Replacements in a nanobody against bacterial Hfq

The surface covered by the binder was a patch of β-strands and a short connecting loop on Hfq, a bacterial RNA-binding protein. Such a patch offers side chains to pack against and, along its edge, backbone groups for hydrogen bonding. All structures and binding effects described here were predicted by computer, not measured in a laboratory.

Target sequence: MSKVNIQDVFLNAVRKDKIPITIYTMNGVKIMGNVISFDTFTVMLNTNVGQQLIFKHAVSTIIPSKNVSLMIEDDPKVKPASDNGQESK

Starting nanobody: DVQLVESGGGLVQPGGSLRLSCAASGRPVSTLPIGWFRQAPGKEREFVVAIAPTGYTFDAVSLEGRFTISRDNAKNTVYLQINSLRPEDTAVYYCASEDPSEPGNVREPDFYAYWGQGTLVTVSS

Structure prediction before any mutation:
């Protein structure tokens, strides 16, 4: 994986930790609930009035109910053992 | 509860600019959806612009970007900048808010439970 998709990292974190979120859509609709699942284009949200499938391109901003820890980093396995160069330290 | 007080209205000439203020108390504005609406004589209340707690903004397309919302968290105040004023912008301008826990549409007046008393803007030729 050559690049980090922050959307997917964020959505997966709130899904796994069951952190409720608030979504504002581009047209101003405010929706609150928990992420059930998501794919490249959509997010399935469980809300107090039922399940809603939201297209990612219609989302303007998302607010988690509490801070989310994102593990965005260079994986140590990505540092190639190119030659023995290194060093260490 | 949230309390909202608008100020800054007055008489301006066409083509001018005006900045309205909405001073909030009771909750930090950084946690609230805040909207601006206006009501001209004999008309229904019309959506102008809103700001989400994240700072993302929503505006009425029909107003062609002449209305800009901003906020100052240190002063707990939201602003409406009105540019290129026209006579049809004459109205009472209201700011409004709602509890962070309420779902709805920020463009709809019925979403908001808390309203200011309004400030009159008059654009005269």
């Amino acid at each position: 994986m050559s690049k980090v998709n922050i959307q997917d990292v964020f959505l997966n974190a709130v899904r796994k930790d069951k952190i409720p979120i608030t979504i504002y859509t581009m047209n101003g609709v405010k929706i609150m609930g928990n992420v059930i699942s998501f794919d490249t284009f959509t997010v399935m949200l469980n809300t107090n009035v039922g399940q809603q499938l939201i297209f990612k391109h219609a989302v303007s901003t998302i607010i988690p109910s509490k801070n989310v820890s994102l593990m965005i980093e260079d994986d140590p396995k990505v540092k190639p053992a190119s030659d023995n160069g290194q060093e260490s330290k | 509860d949230v309390q909202l007080v608008e100020s800054g209205g007055g008489l301006v000439q066409p083509g001018g600019s005006l900045r309205l203020s909405c001073a909030a108390s009771g909750r930090p504005v950084s946690t609230l959806p805040i909207g601006w609406f206006r009501q001209a004589p004999g008309k229904e209340r019309e959506f102008v612009v809103a700001i989400a707690p994240t700072g993302y903004t929503f505006d009425a397309v029909s107003l062609e970007g002449r209305f800009t919302i901003s906020r100052d968290n240190a002063k707990n105040t939201v602003y409406l900048q009105i540019n290129s004023l026209r006579p049809e912008d004459t109205a009472v301008y209201y700011c409004a808010s709602e509890d962070p826990s309420e779902p709805g549409n920020v463009r709809e007046p019925d979403f908001y439970a808390y309203w200011g008393q309004g400030t009159l803007v008059t654009v005269s030729s």

Numbering runs sequentially along each chain, without an antibody scheme. Each trial was built on the best design so far, called the reference, and compared with it. The first reference was the starting nanobody, which could not be placed on Hfq with confidence.

Trial 1 made P53->R and Y56->S in CDR2, the second of the nanobody's three binding loops, and with them the binder was predicted to grip the target worse. The pair added a positive charge and removed an aromatic ring, but no reliable contacts were available to explain the result.

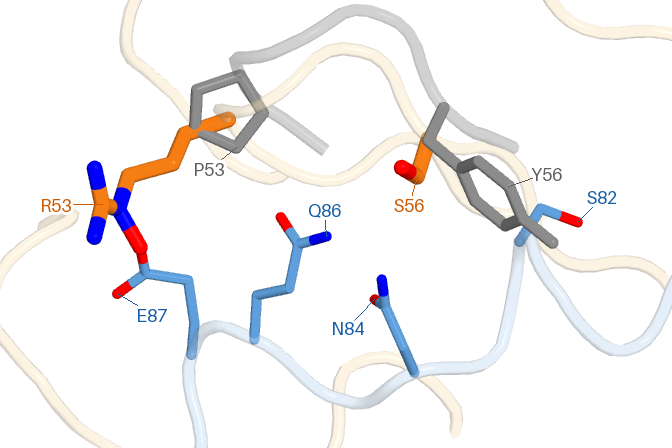
P53->R and Y56->S near target S82, N84, Q86 and E87, with the old binder laid onto the new pose, old side chains gray, new ones orange and target residues blue. These views use one predicted model apiece and draw its polar contacts as dashes; a bond that most other predictions lack is treated as absent in the text.

Under Y56->V and G104->D, in trial 2, the computed affinity moved downward. One replacement shrank a CDR2 side chain and the other put an acid in place of a flexible CDR3 glycine. The binder's position remained uncertain, and so did the cause.

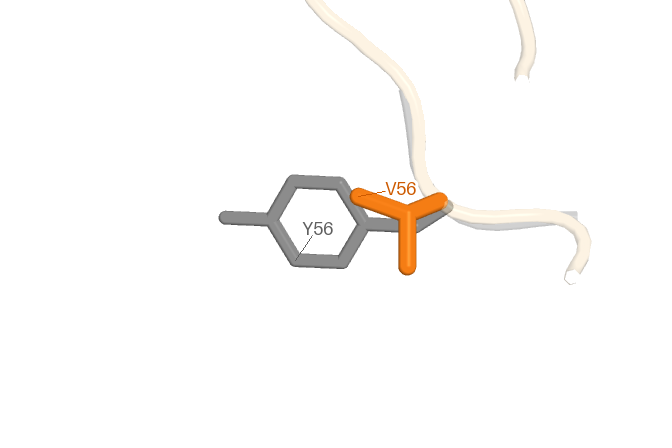
Y56->V, with the old binder laid onto the new pose and no target residue near enough to draw.

Trial 3 tried Y56->H and G104->V, which in silico lowered affinity. Valine, like aspartate, restricts a backbone that glycine leaves free. That may have been a shared cost, although position 56 changed both times and neither pose was trustworthy.

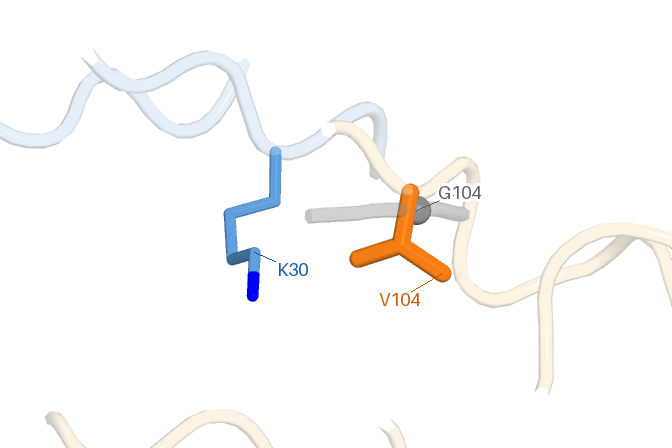
G104->V beside target K30.

In trial 4, the variant with A52->S and P103->M was predicted to bind more weakly than the reference. A new hydroxyl in CDR2 and a flexible hydrophobic side chain in CDR3 left the binding mode unresolved.

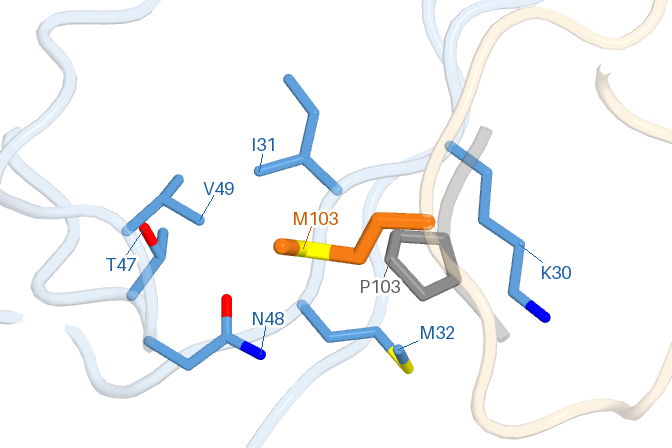
P103->M with target K30, I31, M32, T47, N48 and V49.

With P103->D and F111->Y, in trial 5, the modelled grip was worse. Both replacements made CDR3 more polar, but there was no dependable interface to interpret. The starting design remained the reference.

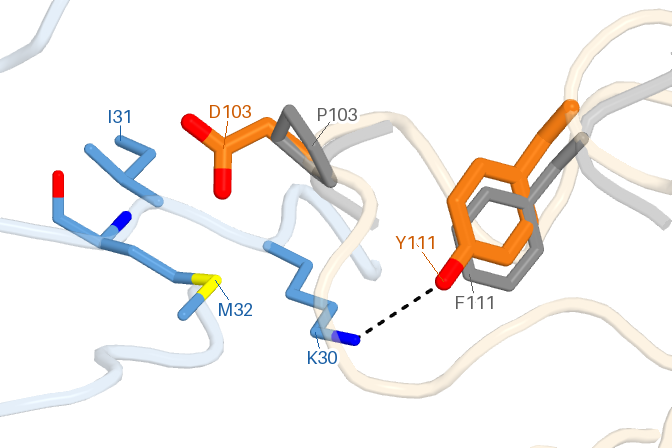
P103->D and F111->Y with target K30, I31 and M32.

Under P53->E alone, in trial 6, predicted affinity moved sharply upward. The binder now had a credible pose, in which E53 hydrogen-bonded to target Y24, lay against Y24 and I63, and formed a salt bridge with target K30. Glutamate plausibly suited this spot because its methylene groups can rest on hydrophobic surface while its carboxylate reaches polar partners. This variant became the reference.

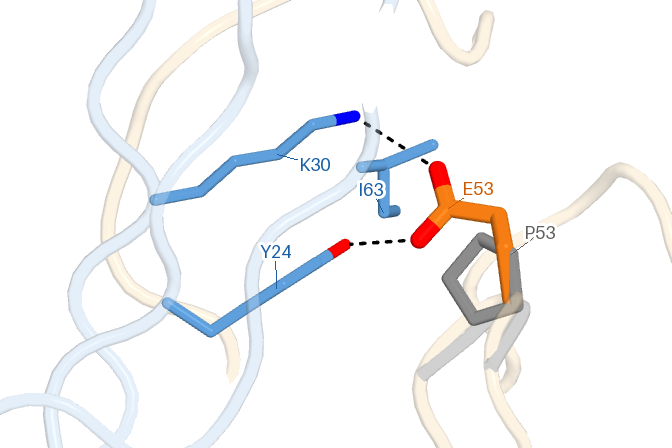
P53->E with target Y24, K30 and I63.

Trial 7 combined V106->I and F111->P in CDR3, and was expected to lower affinity. I106 kept valine's packing against target Y24 and G28 and its main-chain hydrogen bond with G28, whereas P111 lost the contact that phenylalanine had made with target K30. That lysine traded its salt bridge from binder E53 to E98 and a hydrogen bond from the backbone of P100 to that of D99, while binder F58 left target M26. Removing the ring from the lysine was a likely cost, though it was not tested alone.

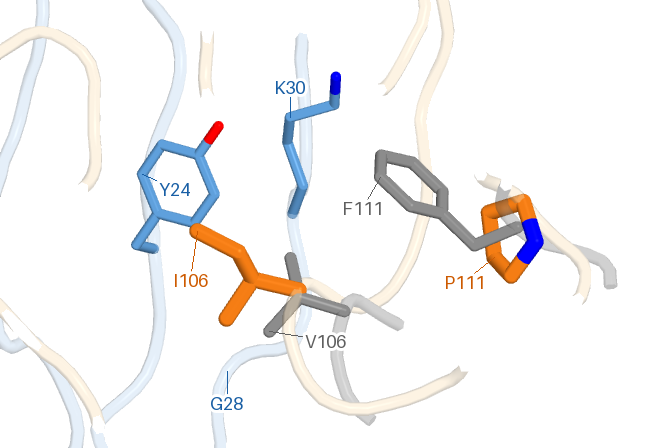
V106->I and F111->P with target Y24, G28 and K30.

The trial 8 variant, carrying P33->L and I34->M in CDR1, was predicted to bind more tightly than the reference. P33 had only grazed target Y24 and K30, while L33 settled against Y24. Position 34 made no lasting target contact before or after. Binder E98 took over the K30 salt bridge from E53, and binder F58 lost contact with target M26. Better hydrophobic cover of the tyrosine was a reasonable explanation, but an indirect contribution from M34 could not be excluded. Both replacements were carried forward.

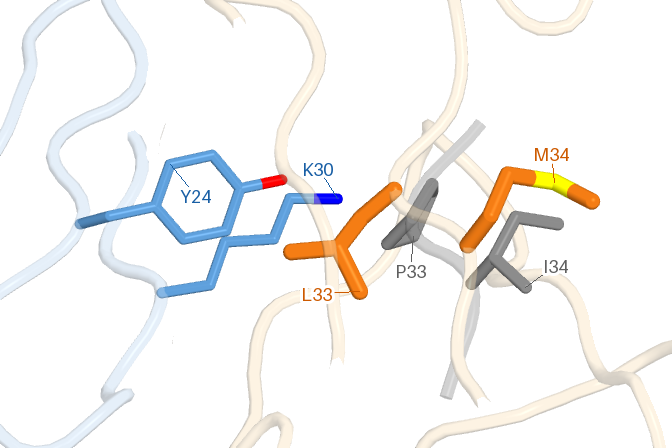
P33->L and I34->M with target Y24 and K30.

With L33->F and Y56->R, in trial 9, the binder was predicted to grip far worse. L33 had rested on target Y24, and Y56 on target S60 and T61, but the variant could no longer be placed reliably. The larger ring, the new positive charge or both could have been responsible.

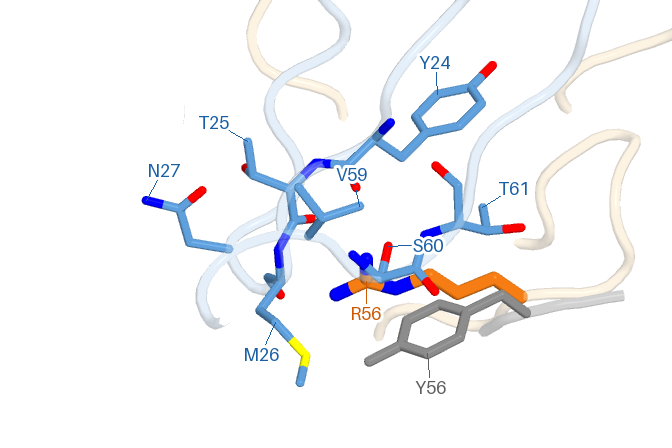
Y56->R, with the variant laid onto the earlier pose, near target Y24, M26, N27, S60 and T61.

Under L33->W alone, in trial 10, computed affinity fell steeply. Leucine's contact with target Y24 gave way to an uncertain binding mode. Here position 33 was isolated, suggesting that the space beside the tyrosine accepted leucine but not a bulky aromatic group, a reading that also fitted trial 9.

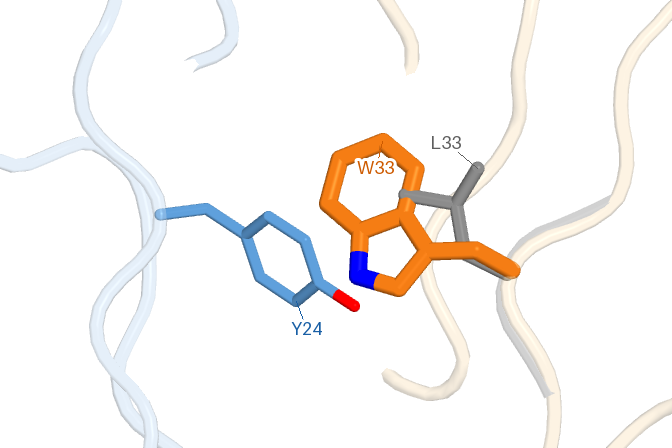
L33->W beside target Y24, with the variant laid onto the earlier pose.

Trial 11 introduced Y56->V and E98->D, which in silico raised affinity. V56 touched only target T61, where tyrosine had covered S60 as well. In CDR3, D98 kept the salt bridge to target K30, and the backbone of binder D99 gained a hydrogen bond to that lysine. The shorter acid may have drawn the loop closer around it, but the two effects could not be separated. Y56->V had been part of a losing pair in trial 2, with another partner and background. This time both replacements entered the reference.

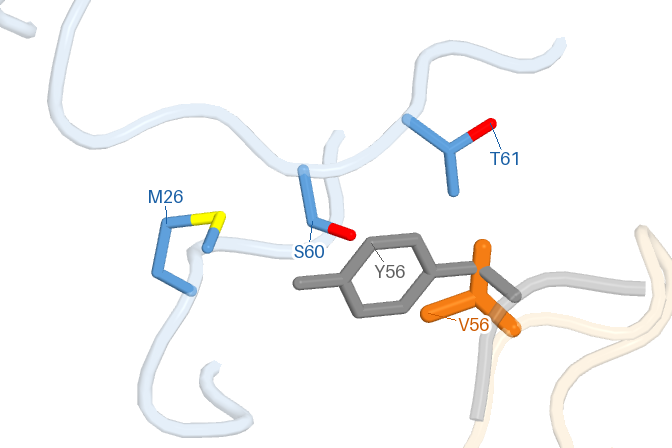
Y56->V with target M26, S60 and T61.

In trial 12, the variant with D98->G and P100->K was predicted to bind much more weakly than the reference. G98 lost the salt bridge and scarcely reached target K30, and K100 only brushed target M32. The backbone hydrogen bonds from binder positions 99, 100 and 102 to K30 all disappeared. Binder E53 regained its bridge to K30, S101 hydrogen-bonded to target N48, and P103 shifted from target M32 to I31, without making up the loss. Removing an acid while adding a base probably spoiled the loop as a site for a lysine.

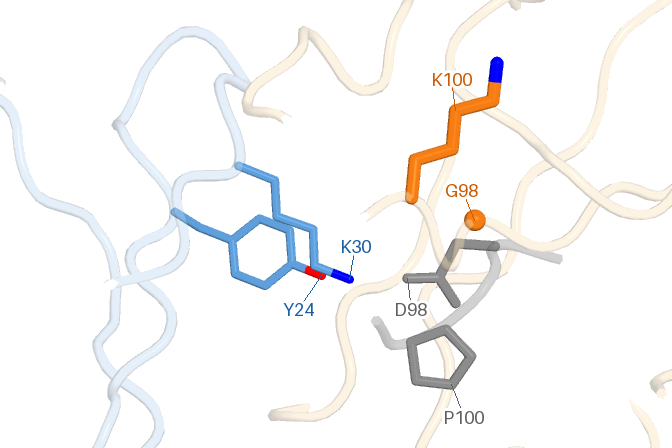
D98->G and P100->K with target Y24 and K30.

With D99->E and P103->T, in trial 13, the modelled grip was worse. E99 lost the backbone hydrogen bond to target K30 and kept only a glancing contact. T103 touched target K30, I31 and M32, where proline had met just M32. The wider contact apparently did not repay the lost bond or the loss of proline's rigidity.

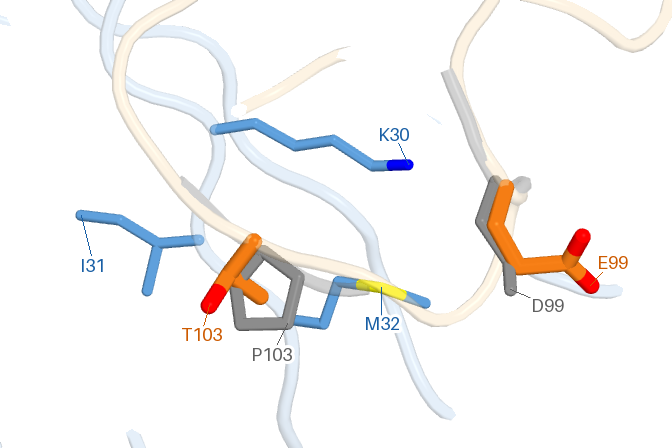
D99->E and P103->T with target K30, I31 and M32.

Under F58->I and P100->I, in trial 14, predicted affinity dropped a long way. In the reference, F58 of CDR2 lay against target Y24 and G28, and the P100 backbone bonded to target K30. The variant had no well-defined placement. Losing the flat ring, the proline's hold on CDR3 shape, or both might have explained this.

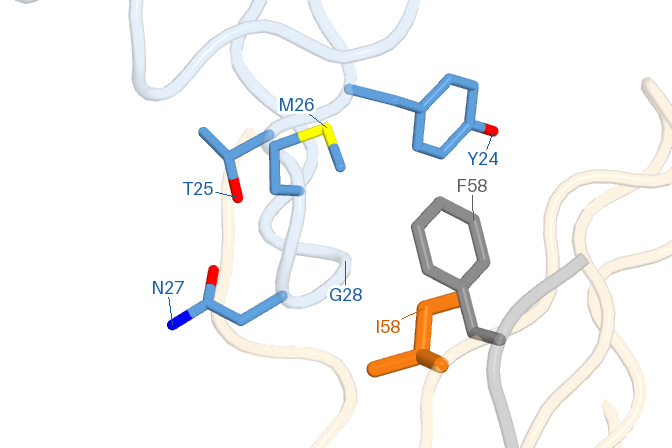
F58->I with target Y24, T25, M26, N27 and G28.

Trial 15 paired F58->D with V106->Y, and was expected to lower affinity greatly. Both original residues had covered target Y24 and G28, with V106 also bonding to the G28 backbone, and no convincing pose survived their replacement. A charge on this largely nonpolar patch could have been costly, as could a large ring in valine's place.

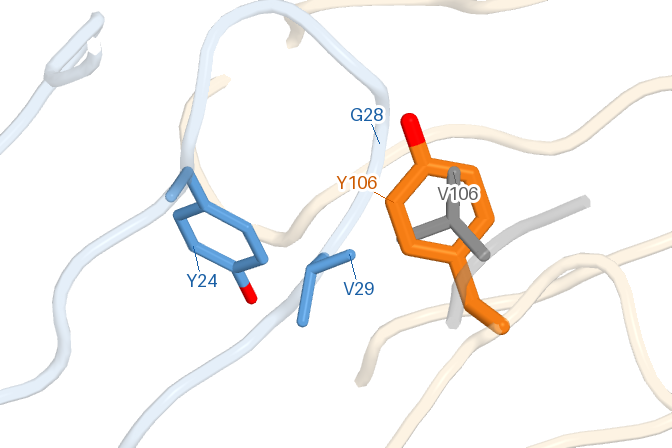
V106->Y with target Y24, G28 and V29.

The trial 16 variant restored two starting residues through E53->P and V56->Y, and was predicted to bind more weakly than the reference. P53 still lay against target Y24 and I63 but lacked the hydrogen bond to Y24, while Y56 again covered target S60 and T61. The missing bond was a plausible cost, consistent with trial 6, although position 56 may have contributed. In this background the binder held a pose even without E53.

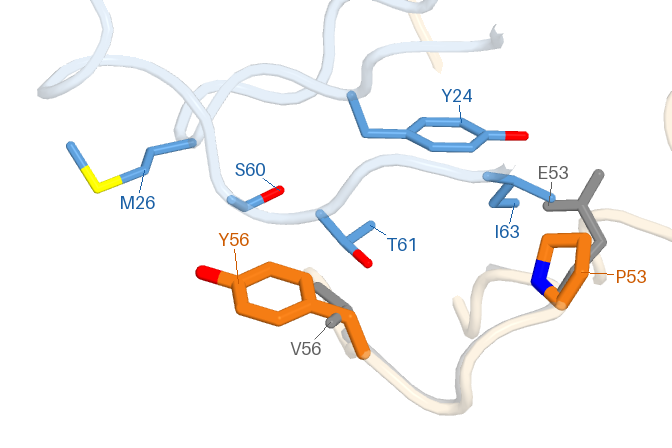
E53->P and V56->Y with target Y24, M26, S60, T61 and I63.

The best design overall came from trial 11 and carried P33->L, I34->M, P53->E, Y56->V and E98->D. It was predicted to bind far better than the start, with moderate confidence in its modelled interface.

Final nanobody: DVQLVESGGGLVQPGGSLRLSCAASGRPVSTLLMGWFRQAPGKEREFVVAIAETGVTFDAVSLEGRFTISRDNAKNTVYLQINSLRPEDTAVYYCASDDPSEPGNVREPDFYAYWGQGTLVTVSS

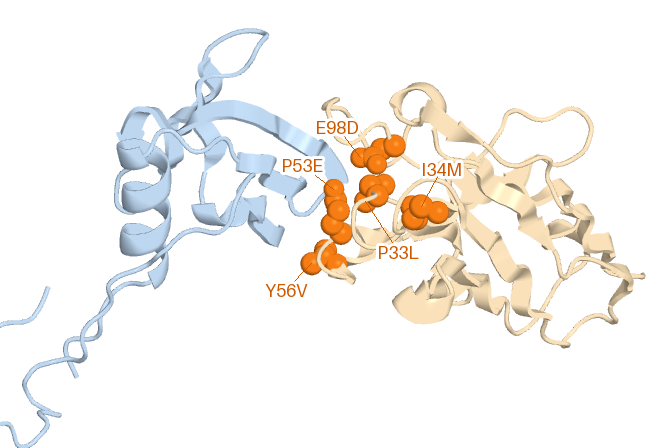
The whole final complex, with Hfq pale blue, the nanobody pale orange and side chains that differ from the start as orange spheres.

The predictions favored a binder organized around target Y24 and K30. Around the tyrosine they favored close nonpolar packing from binder L33, A52, F58 and V106, together with a glutamate at 53 that could hydrogen-bond to it and lie against target I63. Around the lysine they favored an acid at binder position 98, F111 alongside, and a CDR3 shape that offered backbone hydrogen bonds from D99, P100, E102 and G104. At the margins, the modest side chains of binder T54 and V56 met target T61, P103 met target M32, and V106 and R107 bonded to the target backbone at G28 and N27, respectively.

The clearest thing to avoid was a bulky aromatic residue at binder position 33. On the less direct evidence of paired replacements, the predictions also disfavored removing the acid at 98, giving up the rings at 58 and 111, and replacing the prolines and glycine that probably shaped CDR3 around the lysine.